Tuning a nanobody against a ParB-like protein

The starting design is a 112-residue nanobody, and the model cannot place it on its target with any certainty. That target is a ParB-like nuclease family protein from Solirubrobacter, possibly a single domain of it. Every structure and effect described here is computed from a prediction of the interface, not measured.

Target sequence: MFPTGNTHMDAQRAFDKASRAQRRSAIVNRLRRQCAECLRLQVHDTTFRAVRHASGVKEIPLEEISATVEPARARQFDADFRPSGKRTRARWERLWVAEQRGEVIPPISVVRTHAGYAVIDGHHRVSVAKSRGAITIDAVVSAA

Starting nanobody: EVQLVESGGGLVQAGGSLRLSCVASGITISDSSLAWYRQPPGNERDWVATIAGDYLIYADSVKGRFTVSRDNAKNTLYLQMNSLEPEDTATYYCWDDDELIWGQGTLVTVSS

Computed backbone of the complex, before any changes:
Amino acid sequence: MFPTGNTHMDAQRAFDKASRAQRRSAIVNRLRRQCAECLRLQVHDTTFRAVRHASGVKEIPLEEISATVEPARARQFDADFRPSGKRTRARWERLWVAEQRGEVIPPISVVRTHAGYAVIDGHHRVSVAKSRGAITIDAVVSAA
Amino acid sequence: EVQLVESGGGLVQAGGSLRLSCVASGITISDSSLAWYRQPPGNERDWVATIAGDYLIYADSVKGRFTVSRDNAKNTLYLQMNSLEPEDTATYYCWDDDELIWGQGTLVTVSS
């Protein structure tokens, strides 16, 4: 992909691409009468409220991040962290621009689960990183 | 307009305590994921602690010494720092992950 040289326009194009991919998946799922819940970002439910500790920032594989601890975020993204609607656009585009400019962006926070990782903080960062084709992302990982 | 304003920094002797405040305006902190970071002189900004929903997460370097809390009525995030060491000398920043903003920072100097 060739950037336009206008970072704001490039962010808009990236969001539109991710949003179109999400909509295509949702349309196909409805036409095939398949499980709509299977396309949604899964909520990792914890019965504990816990103080957690992490040894520092680690690089983790984006493909192992498949859930959230935040129910509100599960409505904003699909299972691949693609945006589900336009509510997230402004924040998503700001983050995309910040990443392009090399601004200091904090690592995400995740909790390790049986199936991989669930996001505590940084859902938009995961979405933007996936849209840019990144393989890993910096994270603070809570031990179980 | 969303703003985060840190305060409470200053000079303290090793072994002492300080409480930092981050007052938010334009958002409701009970709905936000918030964090404390610090930038030691000549170094990059390091993560200290995060509060997101009911989760409190601390860096191992501050375990047992620092406590994060928030007061929703005052729309304020706190960092209680106890047993301070010279290595804790840094500018401390508040971060809001939902709005993608930093505060301006408050300097903490721990003398030996």
């Amino acid at each position: 992909m060739f950037p336009t040289g206008n970072t704001h326009m490039d962010a808009q194009r990236a969001f539109d691409k991710a949003s179109r991919a999400q909509r295509r998946s949702a349309i196909v799922n409805r036409l095939r009468r398949q499980c709509a819940e299977c396309l949604r970002l899964q909520v990792h439910d914890t019965t504990f409220r816990a103080v957690r500790h992490a040894s520092g920032v680690k690089e983790i594989p984006l493909e192992e991040i498949s859930a959230t601890v935040e129910p509100a975020r599960a409505r904003q993204f699909d299972a691949d962290f693609r945006p589900s609607g336009k509510r997230t656009r402004a924040r998503w585009e700001r983050l995309w621009v910040a990443e392009q400019r090399g601004e200091v962006i904090p690592p995400i926070s995740v909790v390790r689960t049986h199936a991989g990782y669930a996001v505590i903080d940084g859902h938009h960062r995961v979405s933007v990183a996936k849209s840019r084709g990144a393989i890993t992302i910096d994270a603070v990982v809570s031990a179980a | 307009e969303v703003q985060l304003v840190e305060s409470g920094g200053g000079l303290v002797q090793a072994g002492g305590s300080l409480r930092l405040s981050c007052v938010a305006s334009g958002i409701t902190i009970s709905d936000s994921s918030l964090a404390w970071y610090r930038q030691p002189p000549g170094n990059e900004r390091d993560w200290v602690a995060t509060i997101a929903g009911d989760y409190l997460i601390y860096a191992d370097s501050v375990k047992g010494r620092f406590t994060v809390s928030r007061d929703n009525a005052k729309n304020t995030l706190y960092l209680q720092m106890n047993s301070l060491e010279p290595e804790d000398t840094a500018t401390y920043y508040c971060w809001d992950d939902d709005e993608l903003i930093w505060g301006q920072g408050t300097l903490v100097t721990v003398s030996s």

Residues are numbered sequentially along each chain, not by an antibody scheme. Mutations are always in the binder.

The first variant is Y58L in CDR2, where the tyrosine has no dependable contacts. The mutation is predicted to leave the complex about as stable as before. Leu58 lies against the target's Val51 and forms backbone hydrogen bonds with its Arg52 and Ala54. Such bonds need no particular side chain, which may be why leucine offers no advantage. The starting design stays.

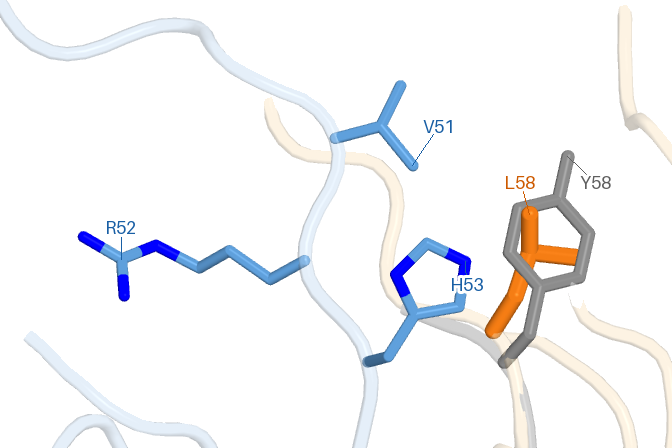
Y58L near the target's Val51, Arg52 and His53, with the old side chain gray, the new one orange and target residues blue. Each close-up shows one of several predicted models, with close polar atoms joined by dashes; the discussion ignores those that don't recur across predictions.

Next door, I57Y replaces a CDR2 isoleucine that also has no settled partner. This loosens the predicted grip on the target. The pose remains uncertain, so contacts cannot explain the loss, and the mutation is dropped.

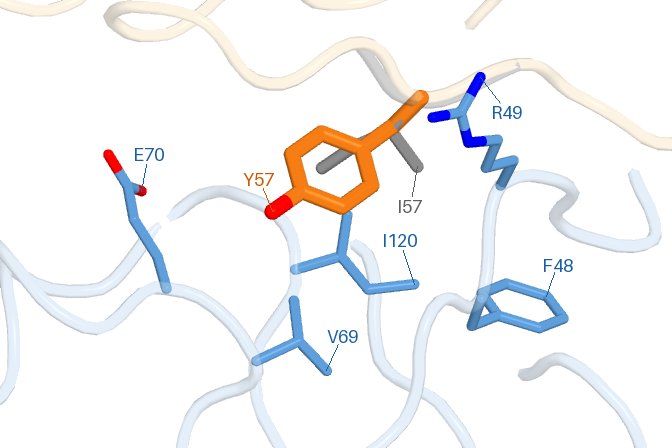
I57Y with the old binder overlaid on the new pose, near the target's Phe48, Arg49, Val69, Glu70 and Ile120.

I57V shortens the same isoleucine by a carbon. The variant is expected to bind about as tightly as the starting design. It still has no reliable placement and is set aside.

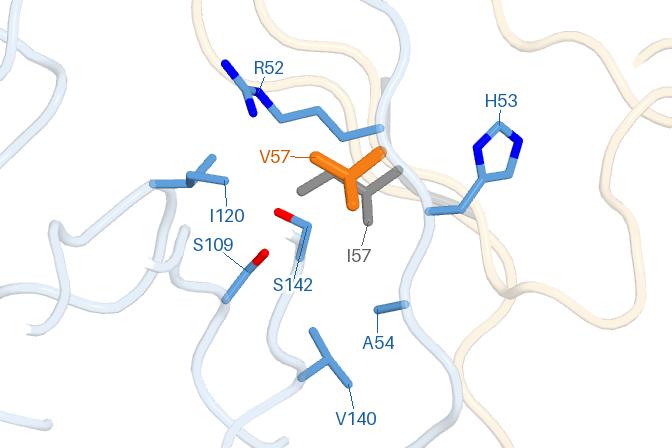
I57V in the starting design, with the target's Arg52, Ile120 and neighbors.

D97S swaps a CDR3 aspartate, likewise without defined contacts, for a small neutral residue. It is predicted to enhance affinity greatly. The nanobody now settles into place, with Ser97 hydrogen bonding to the target's Asp121. An aspartate here would probably repel that carboxylate, whereas a hydroxyl can donate a hydrogen bond to it. This becomes the best design so far.

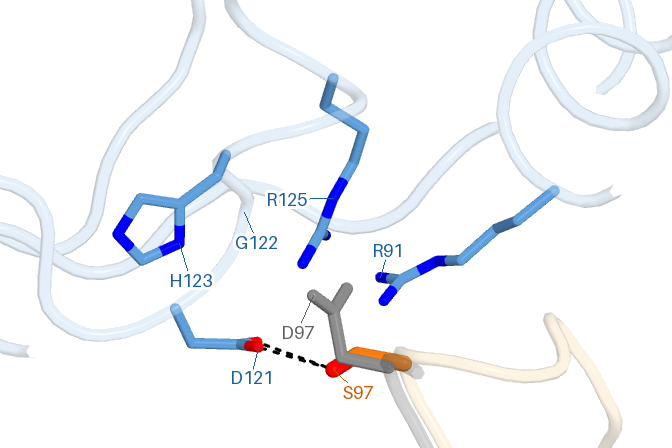
D97S with the target's Arg91, Asp121, Gly122, His123 and Arg125.

On this background comes I57V again, with Ile57 now resting on the target's Arg52 and Ile120. The mutation stabilizes the modelled complex. Valine keeps both contacts, and the binder's Tyr58 gains one with the target's His53. Perhaps the smaller side chain lets CDR2 sit more snugly, which could matter only once the nanobody is docked. Val57 is carried forward.

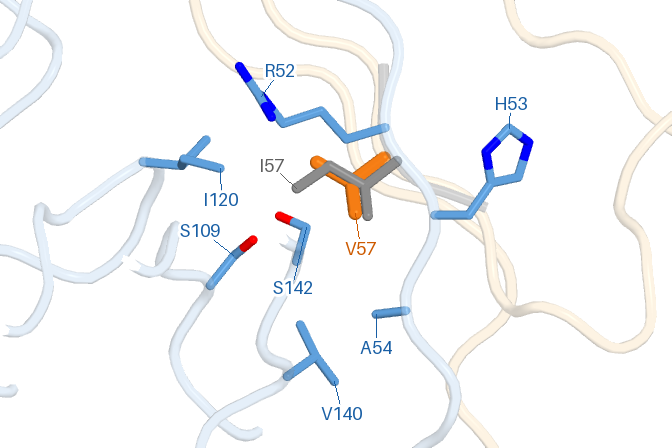
I57V in the Ser97 design, with the target's Arg52, His53, Ala54 and Ile120.

G53N, V57G and A59L arrive together in CDR2. Beforehand, Gly53 grazes the target's Glu70, Val57 leans on its Arg52 and Ile120, and Ala59 brushes its Ala54. The trio greatly loosens the predicted grip. Asn53 only skims the target, and Leu59 meets the target's Ser55, but Gly57 hardly reaches Arg52, and neither it nor the binder's Ala52 packs against Ile120. Lost hydrophobic contact is a plausible cause, though no mutation is isolated. All three are discarded.

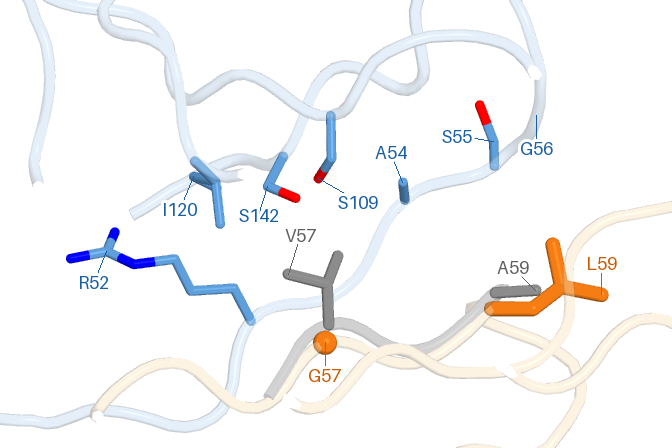
V57G and A59L with the target's Arg52, Ala54, Ser55 and Ile120.

S97E replaces the serine that bonds to the target's Asp121. The variant is predicted to bind far less tightly than the best design so far. Its pose becomes uncertain, as with aspartate here, which suggests that negative charge is unwelcome beside Asp121. Serine stays.

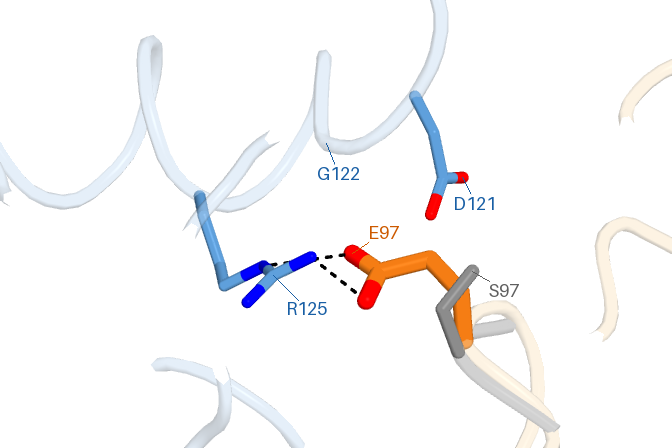
S97E with the target's Asp121, Gly122 and Arg125.

The next variant combines D54Y, V57D and L100S. Asp54 only skims the target's Ala50 and Glu70, Val57 contacts its Arg52 and Ile120, and Leu100 in CDR3 lies on its helical Arg94 and Leu95. The set is predicted to reduce affinity sharply, and no reliable pose survives. Making two hydrophobic contact residues polar could account for this, but the effects cannot be separated. None is kept.

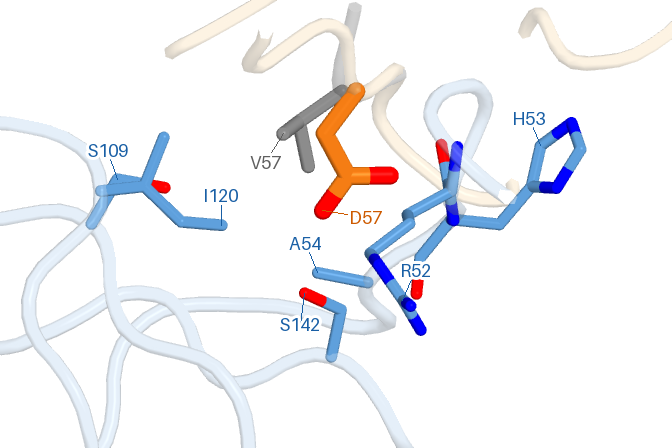
V57D with the variant overlaid on the earlier design's pose, near the target's Arg52, Ser109 and Ile120.

D98Q changes a CDR3 aspartate that forms salt bridges with the target's Arg73 and Arg91 while sitting close to its Asp121. The computed stability is about unchanged. Gln98 still lies against Arg91, and losing the salt bridges may be offset by relieving repulsion from Asp121. The mutation is not adopted.

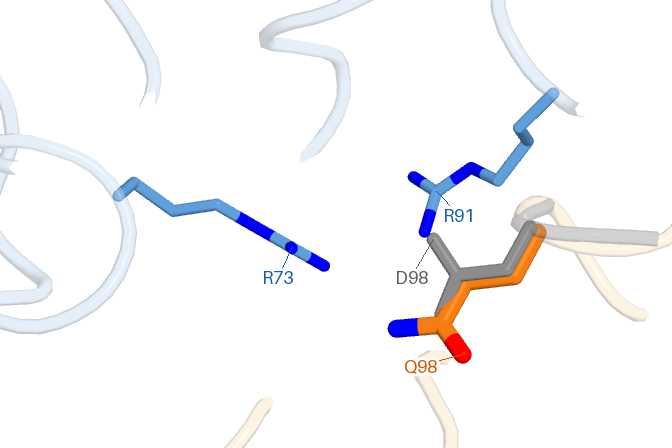
D98Q with the target's Arg73 and Arg91.

S33N, Y55I and D98N span all three CDRs. Ser33 hydrogen bonds to the target's Asp121, Tyr55 bonds to its Thr46 and covers its Val69 and Ile120, and Asp98 holds the salt bridges just described. Together they improve the predicted grip. Asn33 keeps the bond to Asp121 and packs against it too, Ile55 gives up Thr46 but retains the hydrophobic pair, and Asn98 hydrogen bonds to Arg91.

Elsewhere, the binder's Ser97 adds a bond to the target's Arg125 and its framework Tyr37 reaches the target's Pro107, while Ala52 and Tyr58 lose their respective contacts with the target's Ile120 and His53. Neutral polar groups around Asp121 may be the benefit, but no single mutation can take the credit. This is now the best design so far.

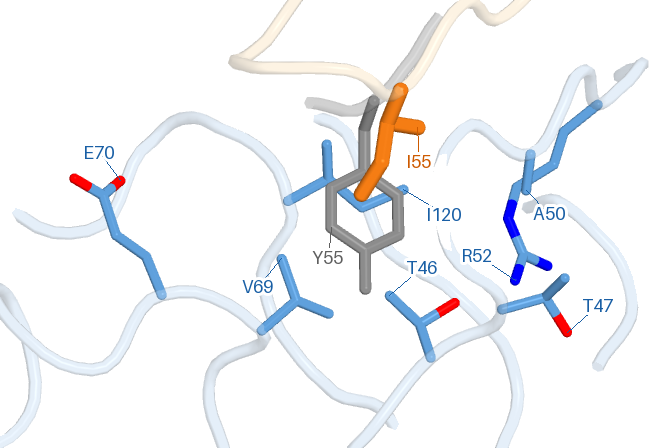
Y55I with the target's Thr46, Val69, Ile120 and neighbors.

V57W puts the largest side chain where valine now contacts only the target's Arg52. The variant is expected to bind far less tightly. Tryptophan spreads across the target's strands, including Ser109, Ile120 and Val140, but the binder's Ile55 loses the target's Val69, and its Trp95 and Ser97 lose Arg125. The ring probably wedges the partners out of position, so more local contact makes a poorer interface. Valine stays.

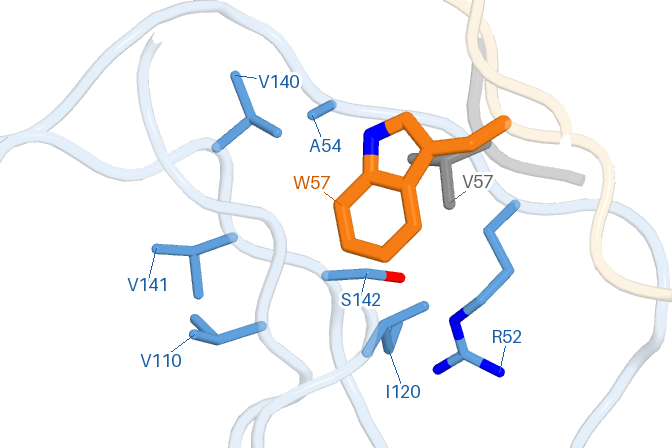
V57W with the target's Arg52, Ile120, Val140 and neighbors.

I55L moves the branch point of the side chain lying on the target's Val69 and Ile120. It is predicted to preserve affinity. Leucine keeps both contacts and also reaches the target's Thr46 and Ala50, suggesting a patch that tolerates different hydrophobic shapes. Ile55 remains.

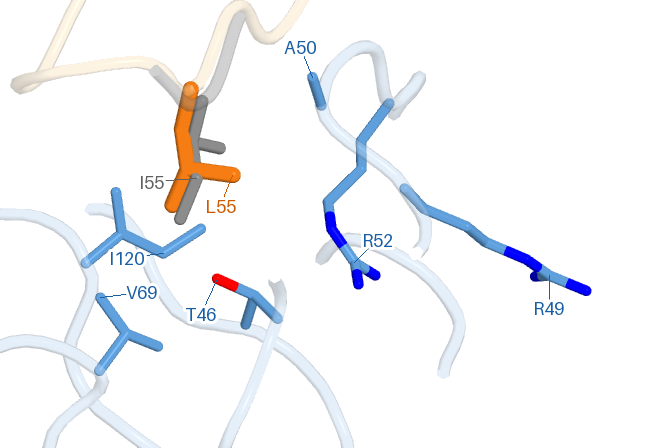
I55L with the target's Thr46, Ala50, Val69 and Ile120.

S97I removes the hydroxyl that bonds to the target's Asp121 and Arg125. This destabilizes the modelled complex. Isoleucine rests on the target's Gly122 and Arg125 but cannot replace those bonds, a likely source of the loss. The binder's Tyr37 and Trp95 also lose contacts, and new polar links from its Asn98 and Glu99 do not compensate. Serine is retained.

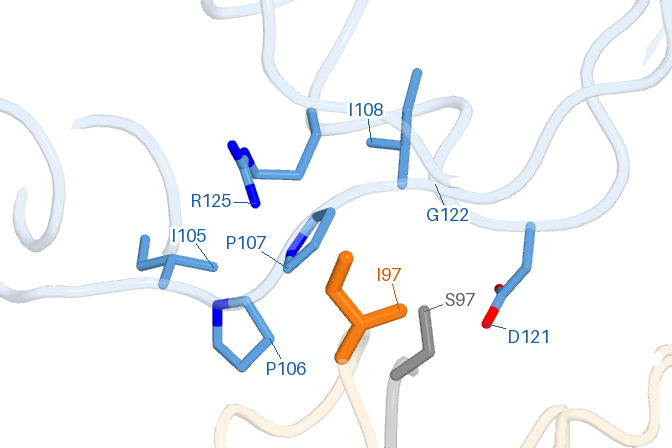
S97I with the target's Pro107, Asp121, Gly122 and Arg125.

D54L, S97T and L100F come as a set. Asp54 grazes the target's Ala50, Ser97 bonds to its Asp121 and Arg125, and Leu100 sits on its Leu95. The set loosens the predicted grip. Leu54 remains peripheral, Thr97 keeps both bonds and presses on Asp121, and Phe100 adds contact with the target's Arg91. These contacts do not explain the decline, and the variant is dropped.

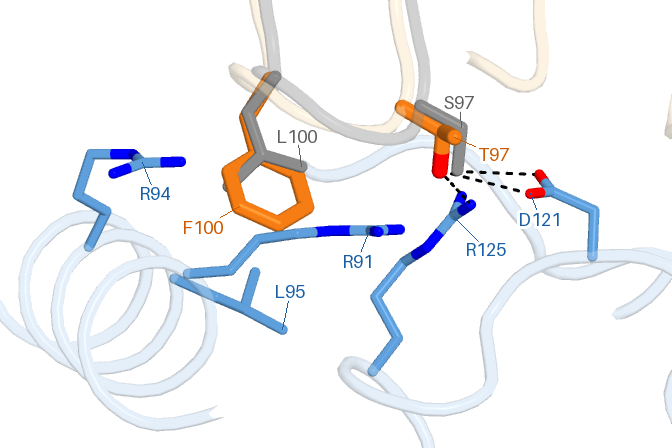
S97T and L100F with the target's Arg91, Arg94, Leu95, Asp121 and Arg125.

I55V trims the isoleucine touching the target's Val69 and Ile120. The variant is expected to bind about as tightly as the best design so far. Valine holds only Ile120, which the binder's Ala52 now touches again, while Tyr37 slips off the target's Pro107. The changes seem to balance, and Ile55 stays.

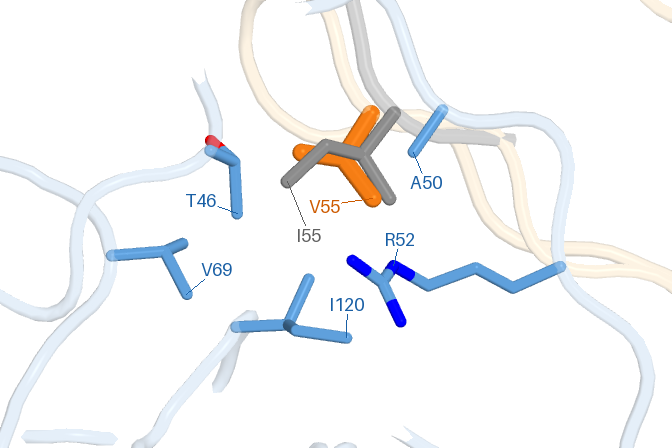
I55V with the target's Val69, Ile120 and neighbors.

D54E, L56F and V57I all fall in CDR2. Asp54 brushes the target's Ala50, Leu56 lies on its Val51 and makes backbone bonds with its Ala50 and Arg52, and Val57 contacts Arg52. The combination is predicted to preserve affinity. Glu54 stays peripheral, Phe56 keeps the backbone bonds but loses Val51, and Ile57 adds the target's His53 and Ile120 as Ile55 loses Val69. The intact backbone pairing may cushion these changes, which are not adopted.

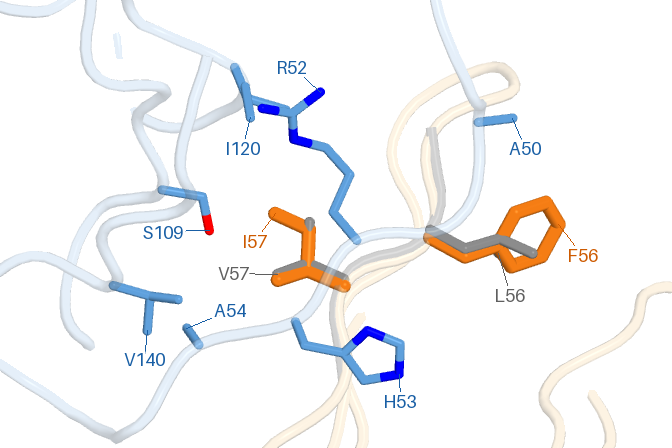
V57I and L56F with the target's Ala50, Arg52, His53 and Ile120.

The best design overall carries S33N, Y55I, I57V, D97S and D98N. It has a confidently modelled interface and is predicted to bind far better than the starting design.

Final nanobody: EVQLVESGGGLVQAGGSLRLSCVASGITISDSNLAWYRQPPGNERDWVATIAGDILVYADSVKGRFTVSRDNAKNTLYLQMNSLEPEDTATYYCWDSNELIWGQGTLVTVSS

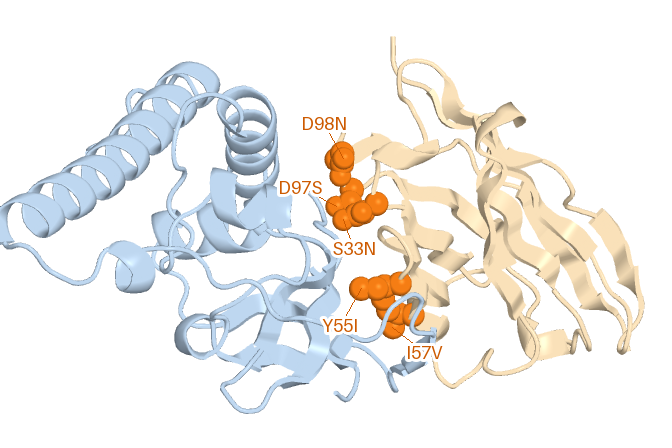
The final complex, with the target pale blue, the binder pale orange and side chains that differ from the start as orange spheres.

For this target, the predictions favor neutral hydrogen bonding groups around its Asp121. The clearest case is a serine at binder position 97, supported in the final design by Asn33 and by Asn98, which bonds to the target's Arg91. They also favor a CDR2 whose positions 56 and 58 pair backbone to backbone with the target's Ala50, Arg52 and Ala54, with a compact valine at 57 and isoleucine, leucine or valine at 55 against the target's Ile120.

The rest of the modelled interface was not probed by single mutations. The binder's Tyr37, Trp95 and Trp102 gather on the target's Pro106, its Trp47 meets the target's Ala54 and Val140, and its Glu99 and Leu100 engage the target's Arg94 and Leu95. What the predictions disfavor is an acidic or bulky hydrophobic residue at 97, a large aromatic at 57 and, less certainly, stripping away the hydrophobic side chains at 57 and 100.